# Side-chain replacements in a minibinder against glutamate 5-kinase

Target, glutamate 5-kinase from Cupriavidus (possibly a single domain): MSTFYEEMAALAQELLAEFGKPLTLRRVVTGDYDPDSGTVPEAPVEYPGTGALFDYESVGSGQTWIPSTLIEVGDKQCLLSPTGMPLPATGDKLVDGADVWQVQNVKAVNPAGTPVLYELQLRR

Starting binder, 65 residues: MTEKEIEEKAKEFAKEAREYRKKFREEFKENDNYSEEEYRAKAIKFAYNFLKEFIEFFEEYEEDQ

Predicted complex (target, then binder):
């Protein structure tokens, strides 16, 4: 049973590696309180990864977990490999070359705790 | 369905996805009518449909447990 879910994760990664492209998750992290400055430092952290982007029109509303009333013009769906990647969250950014997307929603696909892929809703 | 039946069906889906991927790429190699961009767009949409079918199938199985 566990090897089956690992085979599914491997298949997802093969498909994303062949047809996808480099995508980077950018997250602002906070450091420890700095008593000298009286502030909490914030710094961007980047997690390079692999994924694919789709227009919601091309996938149709019946092929997504997000109701069509919550999808705005210009939004994209992203399938992101979980390898070397933390679970994305609202507030993260997804970098696709010169384009920077705001992460609006996340669905993790992790049957029996085996990460297979992350589904993201992206907005400019 | 039993765990063995689910595992066999999932192996069948994986095999079909890999066979479709091979056929799809061979057709693009033999047909010069597609740009690289058109090829990637069709291939990504095709791969997405297969991934979604696998994911939805196994999510239904887990929910029924």
């Amino acid at each position: 049973m566990s090897t089956f879910y690992e085979e599914m994760a491997a298949l997802a990664q093969e498909l994303l590696a062949e047809f996808g492209k480099p995508l980077t998750l950018r997250r602002v992290v906070t450091g420890d309180y700095d008593p000298d400055s009286g502030t909490v430092p914030e710094a961007p952290v980047e997690y390079p990864g692999t994924g694919a982007l789709f227009d919601y029109e091309s996938v149709g509303s019946g092929q997504t977990w997000i109701p069509s009333t919550l999808i705005e013009v210009g939004d994209k769906q992203c399938l992101l490999s979980p390898t070397g990647m933390p679970l994305p969250a609202t507030g993260d950014k997804l970098v696709d070359g010169a384009d920077v997307w705001q992460v609006q929603n996340v669905k993790a696909v992790n049957p029996a705790g085996t990460p297979v892929l992350y589904e993201l809703q992206l907005r400019r | 369905m039993t765990e063995k039946e689910i595992e066999e069906k999932a192996k069948e889906f994986a095999k079909e996805a890999r066979e479709y991927r091979k056929k799809f790429r061979e057709e693009f190699k033999e047909n010069d009518n597609y740009s690289e961009e058109e090829y990637r767009a069709k291939a990504i949409k095709f791969a997405y449909n297969f991934l979604k079918e696998f994911i939805e199938f196994f999510e239904e199985y887990e929910e029924d447990q």

The target site comprised a helical stretch from Phe4 to Phe19 and neighbouring strands and loops, including Phe54, Gln77, Leu79 and Lys107 to Glu119. All structures and effects on binding described here came from computational prediction, and none was measured.

Each step altered the binder and was compared with the parent, the best design up to that point. The starting binder could not be placed reliably on the target.

## Step 1: Glu59Asp

Glu59, in the binder's second helix, had no assignable contacts. Shortening it to aspartate left predicted binding about the same, and the parent was kept. The charge was preserved, and the placement remained uncertain.

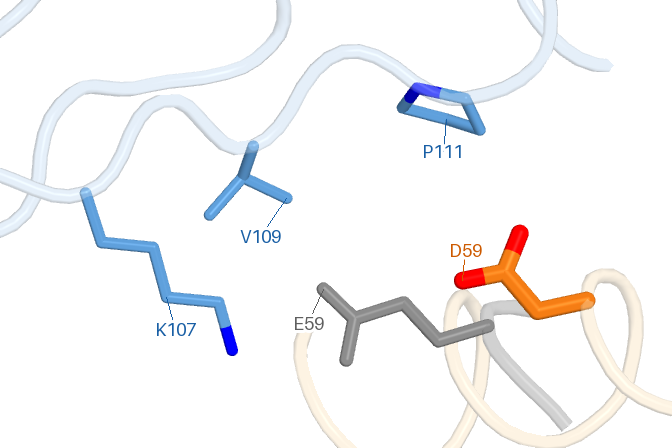
Glu59Asp with target Lys107, Val109 and Pro111, showing the old side chain in gray, the new in orange and target residues in blue. Here and below, any dashes link polar atoms that lie close in one sampled model; the description keeps to bonds found in a majority of the models.

## Step 2: Arg18Lys

Arg18, in the first helix and likewise without known partners, became lysine. The variant was predicted to bind much like the parent and was set aside. Exchanging one positive side chain for another produced no defined interface.

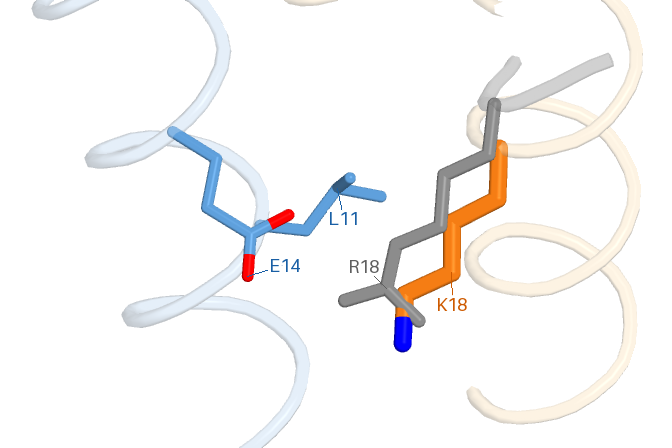
Arg18Lys with target Leu11 and Glu14.

## Step 3: Arg21His and Ile44Val

One residue in each helix was made smaller, neither having established contacts. Predicted binding was essentially unchanged, so the parent stayed. There was still no dependable model of the complex to interpret.

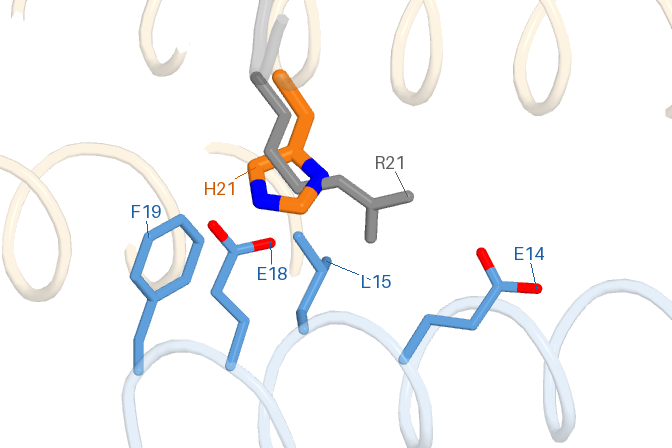
Arg21His with target Glu14, Leu15, Glu18 and Phe19.

## Step 4: Ile6Phe, Ala10Met and Ala14Met

Three residues along one face of the first helix, all without assigned contacts, received larger hydrophobic side chains. The variant was predicted to bind better and became the parent.

A defined complex emerged. Phe6 lay against target Tyr5, Met10 against target Phe4 and Met8, and Met14 against target Phe4, Glu7, Met8 and Leu11. The longer side chains probably covered a nonpolar surface that alanine could not reach, although their individual contributions were unresolved.

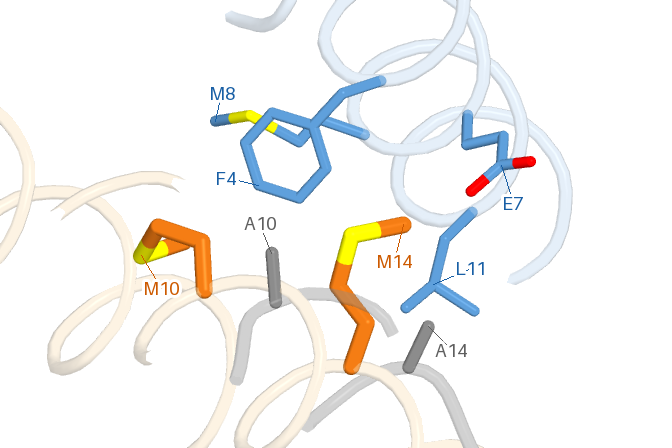
Ala14Met and Ala10Met with target Phe4, Glu7, Met8 and Leu11.

## Step 5: Arg25Tyr and Tyr48Leu

Binder Arg25 formed a salt bridge with target Glu18. Binder Tyr48 rested on target Phe54, Val59, Gln77 and Leu79, and hydrogen-bonded to Gln63 and Gln77. Replacing both was predicted to destabilize the complex, and the variant was rejected.

The binder lost its reliable placement. Tyrosine cannot form a salt bridge, nor leucine a side-chain hydrogen bond, so either replacement could have been responsible.

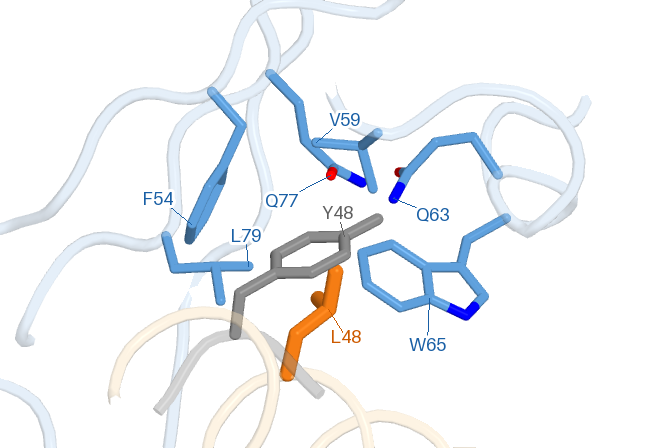
Tyr48Leu with target Phe54, Val59, Gln63, Gln77 and Leu79.

## Step 6: Met14Asn and Phe58Ile

Binder Met14 covered part of the target helix, while Phe58, in the second helix, touched target Val109 and Pro111. Predicted binding hardly moved, and the parent was retained.

Asn14 kept only target Leu11 and Ile58 only Pro111. Binder Glu62 gained contact with Pro111, while Glu59 stopped packing against target Lys107. The contacts did not explain why these losses were tolerated.

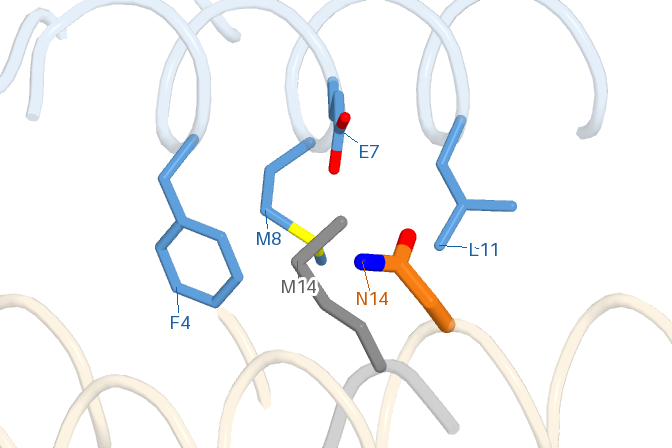
Met14Asn with target Phe4, Glu7, Met8 and Leu11.

## Step 7: Ala47Met and Phe58Tyr

In the second helix, Ala47 touched only target Phe19, and Phe58 lay on target Val109 and Pro111. Together the replacements were predicted to stabilize the complex, and both were carried forward.

Met47 reached target Leu15 and Leu16 as well as Phe19. Tyr58 kept the ring's packing and added a hydrogen bond to target Asn110, while binder Arg40 gained one to the Phe19 backbone. Fuller hydrophobic packing, the new polar contacts or both may have helped.

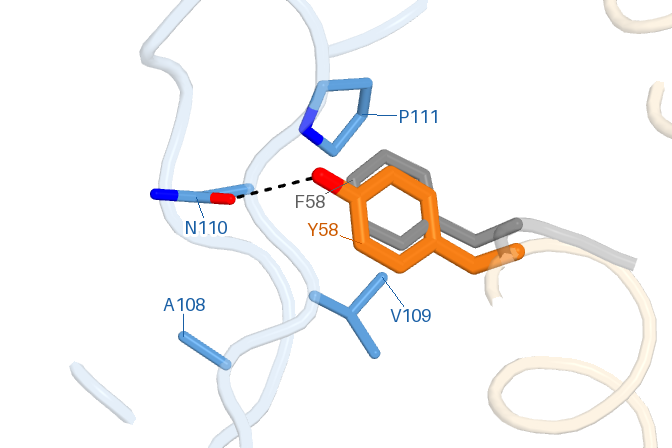
Phe58Tyr with target Ala108, Val109, Asn110 and Pro111.

## Step 8: Glu7Met and Arg21Leu

Binder Glu7 touched target Phe4 and Tyr5, hydrogen-bonding to the latter. Binder Arg21 paired with target Glu14 and Glu18 and touched Leu15. The double variant was predicted to bind better and replaced the parent.

Met7 and Leu21 kept the packing but gave up the polar bonds, and binder Arg25 picked up the salt bridge to Glu14. Nonpolar side chains may have suited these spots because burying a charge carries a desolvation cost.

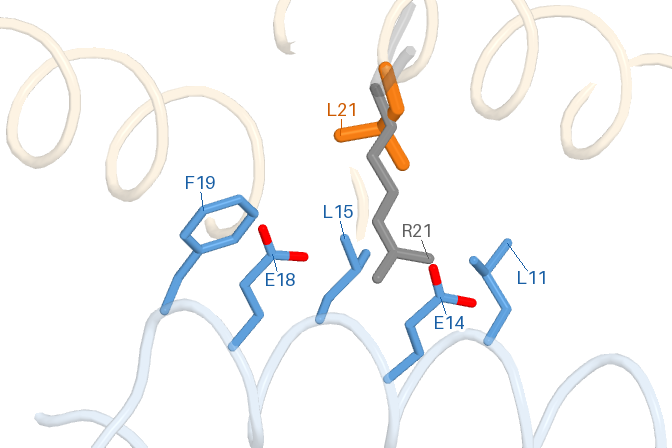
Arg21Leu with target Leu11, Glu14, Leu15, Glu18 and Phe19.

## Step 9: Lys52Met

Lys52, in the second helix, hydrogen-bonded to target Gln77 and formed a salt bridge with target Glu119. With methionine there, the binder was predicted to bind far worse, and the replacement was dropped.

Met52 touched target Val109 instead, and the binder shifted, its first helix trading target Tyr5 for Met1. Losing a positive charge near Glu119, with none supplied elsewhere, was a plausible cause.

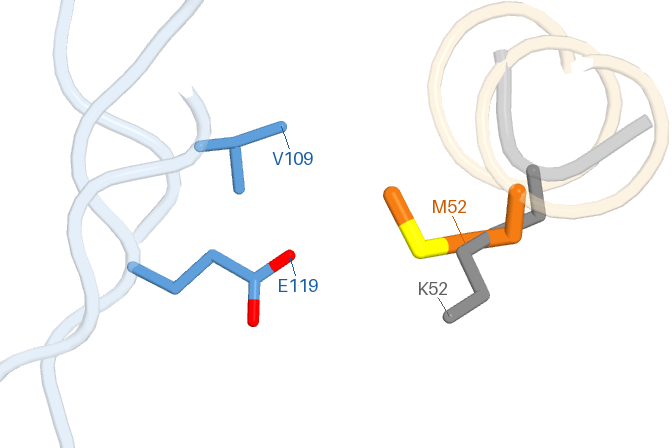
Lys52Met with target Val109 and Glu119, the two designs superimposed.

## Step 10: Arg40Leu, Ile44Leu and Tyr58Arg

Binder Arg40 hydrogen-bonded to the backbone of target Phe19, Ile44 touched target Phe54, and Tyr58 engaged target Val109 to Pro111. The combination was predicted to destabilize the complex severely and was discarded.

No reliable placement survived. Both ends of the second helix may have lost their hold, but the three effects could not be separated.

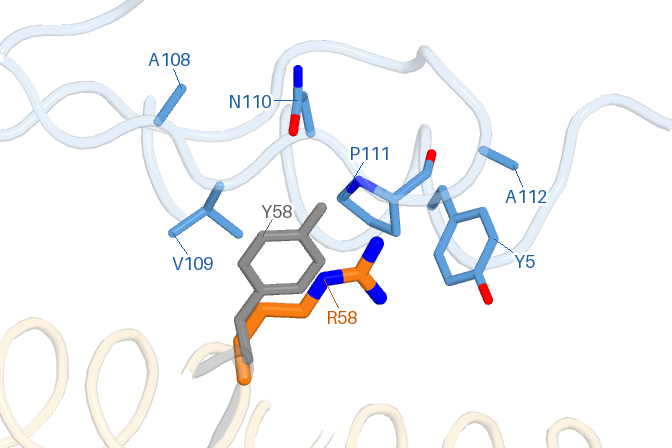
Tyr58Arg, overlaid on the parent complex, with target Ala108, Val109, Asn110 and Pro111.

## Step 11: Lys52Met and Glu59Arg

These replacements affected two salt bridges, binder Lys52 to target Glu119 and binder Glu59 to target Lys107. The variant was predicted to bind about as well as the parent, which was kept.

Met52 settled against target Thr64, Gln77 and Leu79. Arg59 lay along Lys107 and hydrogen-bonded to the target's Ala108 backbone. Compared with step 9, Arg59 offset the penalty of Met52, perhaps through that bond or by restoring positive charge near Glu119.

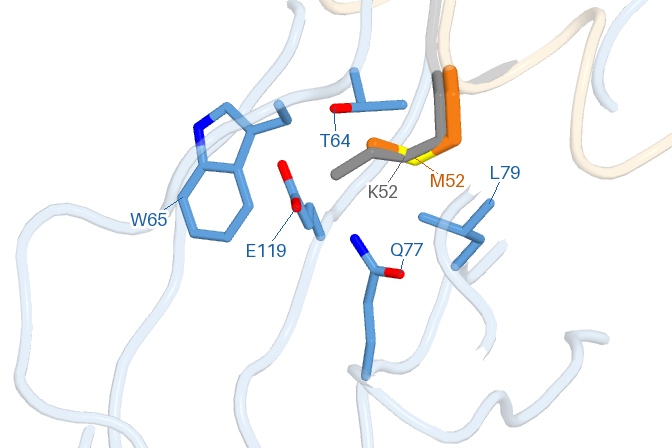
Lys52Met with target Thr64, Trp65, Gln77, Leu79 and Glu119.

## Step 12: Tyr48Gln

Binder Tyr48 now touched target Phe54 and Gln77, with a hydrogen bond to the latter. Glutamine made no appreciable difference to predicted binding and was not adopted.

Gln48 retained only the Phe54 contact. Neither the aromatic ring nor the bond to Gln77 therefore appeared essential, at least with a polar substitute.

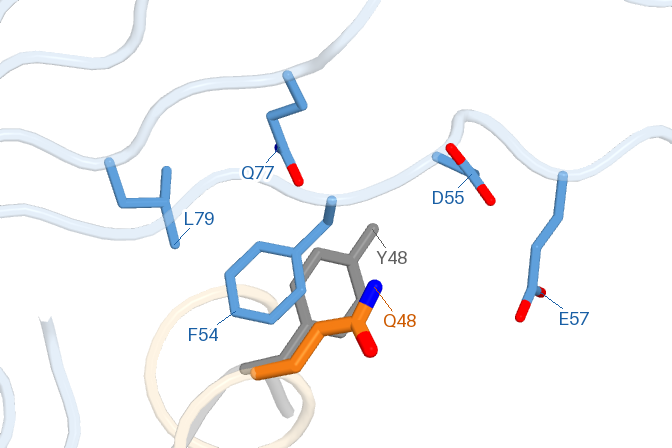
Tyr48Gln with target Phe54, Gln77 and Leu79.

## Step 13: Phe54Tyr

The binder's own Phe54, in the second helix, sat against target Met8 and Val116. Adding a hydroxyl was predicted to stabilize the complex, and this variant became the parent.

Tyr54 kept both contacts, added target Leu117 and hydrogen-bonded to the backbone of Met8. The gain belonged to this one replacement, probably because the hydroxyl found a partner without disturbing the ring's packing.

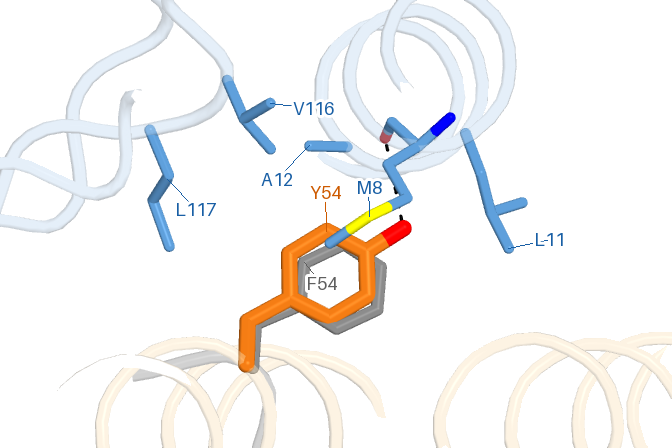
Binder Phe54Tyr with target Met8, Leu11, Ala12, Val116 and Leu117.

## Step 14: Tyr48Phe, Phe50Gln and Ile55Phe

Binder Tyr48 touched target Phe54 and Gln77, Phe50 covered target Leu11 and Leu15, and Ile55 lay on target Val109, Leu117 and Glu119. The triple variant was predicted to bind much worse and was rejected.

The binder moved. Gln50 made no lasting contact, while Phe48 and Phe55 both reached target Trp65. Uncovering the leucines, crowding position 55 or removing the hydroxyl at 48 could each have contributed.

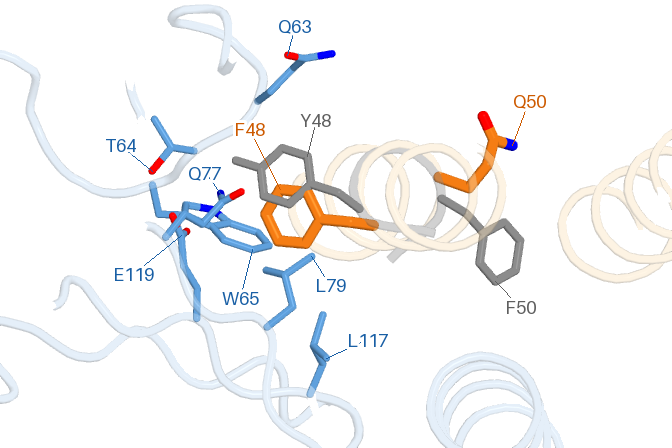
Tyr48Phe and Phe50Gln with target Gln63, Trp65, Gln77, Leu79 and Leu117, the two designs superimposed.

## Step 15: Met7Val, Arg18Asn and Tyr48Leu

Binder Met7 lay on target Phe4 and Tyr5, Arg18 grazed target Glu7 and Leu11, and Tyr48 held target Phe54 and Gln77. The prediction was for worse binding, so the parent stood.

Val7 exchanged Tyr5 for target Met1, Asn18 remained peripheral, and Leu48 kept only Phe54. Since Gln48 had lost the same contacts harmlessly, the cause may have been the shorter residue at 7, or a wholly nonpolar one at 48.

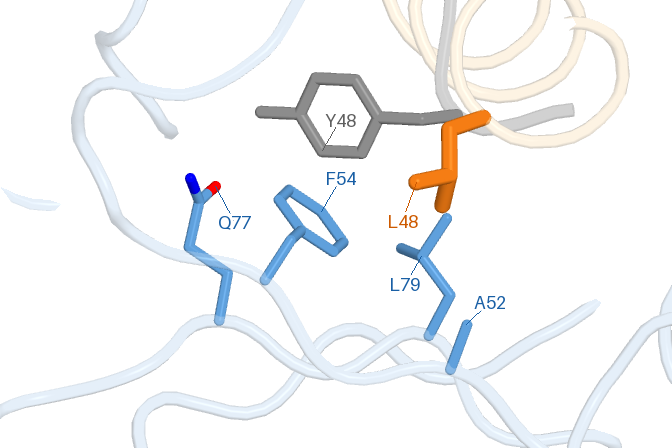
Tyr48Leu with target Ala52, Phe54, Gln77 and Leu79.

## Step 16: Ala43Gly, Tyr48Arg and Lys52Met

Binder Ala43 touched target Phe19, Tyr48 and Lys52 both hydrogen-bonded to target Gln77, and Lys52 also paired with target Glu119. This variant was predicted to bind better and became the parent.

Arg48 kept the Gln77 bond and packed against target Phe54 and Val59, whereas Gly43 and Met52 made only glancing contacts. Binder Phe24 gained target Phe19, Phe46 gained target Leu15, and Tyr39 bonded to target Glu18. Glycine may have let the helices approach more closely, and, as in step 11, a new arginine may have compensated for the missing lysine. Neither effect was isolated.

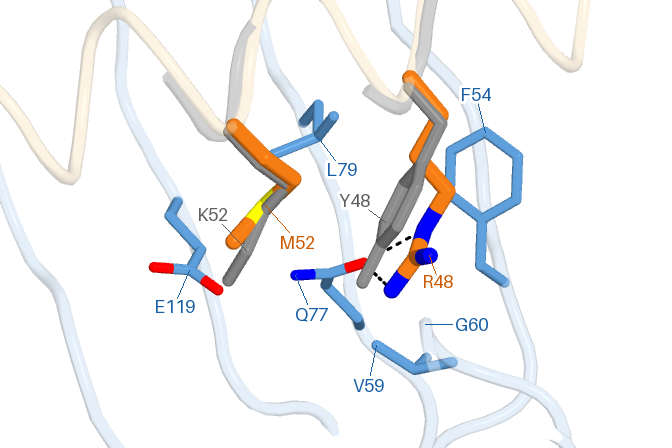
Tyr48Arg and Lys52Met with target Phe54, Val59, Gln77, Leu79 and Glu119.

## Step 17: Arg18Asn, Phe46Ile and Glu59Asp

Binder Arg18 lay at the interface edge, Phe46 touched target Leu15, and Glu59 paired with target Lys107. Predicted binding stayed about level, and the parent was retained.

Asn18 only brushed target Leu11, Ile46 lost steady contact, and Asp59 preserved the salt bridge. Other binder residues also covered Leu15, which may have made Phe46 dispensable.

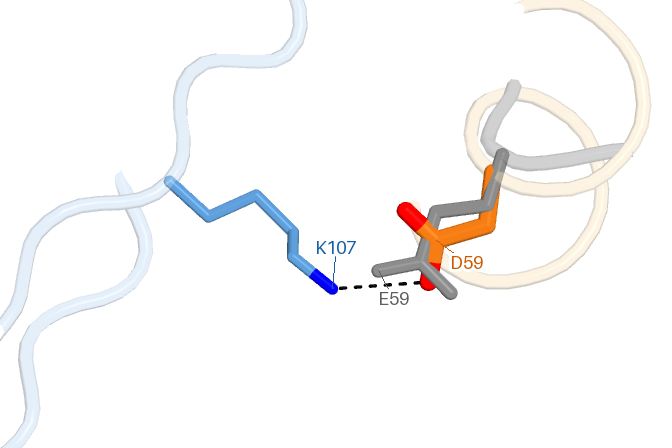
Glu59Asp with target Lys107.

## The final design

The best design came from step 16 and combined the replacements of steps 4, 7, 8, 13 and 16. It was predicted to bind far better than the starting binder, with a confidently modelled interface.

Final binder: MTEKEFMEKMKEFMKEAREYLKKFREEFKENDNYSEEEYRAKGIKFMRNFLMEYIEFYEEYEEDQ

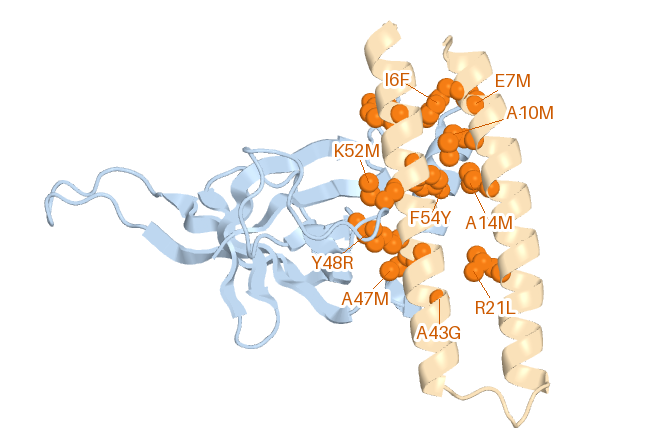
The whole final complex, with the target pale blue, the binder pale orange and side chains differing from the start as orange spheres.

## What the target wants from a binder

The predictions favored broad hydrophobic coverage of the target helix. Binder Phe6, Met7, Met10 and Met14 covered the region around target Phe4, Tyr5 and Met8, although position 14 appeared tolerant. Leu21, Met47 and Phe50 continued over target Leu11, Leu15, Leu16 and Phe19, while Leu51 and Ile55 met the strands around target Leu117.

At binder positions 54 and 58, the predictions favored tyrosine, which combined packing with hydrogen bonds to the target's Met8 backbone and Asn110. The evidence was clearest at 54. Around this core, binder Arg25 paired with target Glu14 and Glu18, Arg40 bonded to the backbone near Phe19, and Arg48 reached Gln77. An acid at binder position 59 matched target Lys107 but was not essential.

The clearest thing to avoid was removing binder Lys52 without supplying a positive side chain nearby. Nonpolar residues at 48, loss of Arg25 or Arg40, a polar residue at 50, a bulky ring at 55 and arginine at 58 all accompanied worse predicted binding, but only in combinations, so each remained a tentative warning.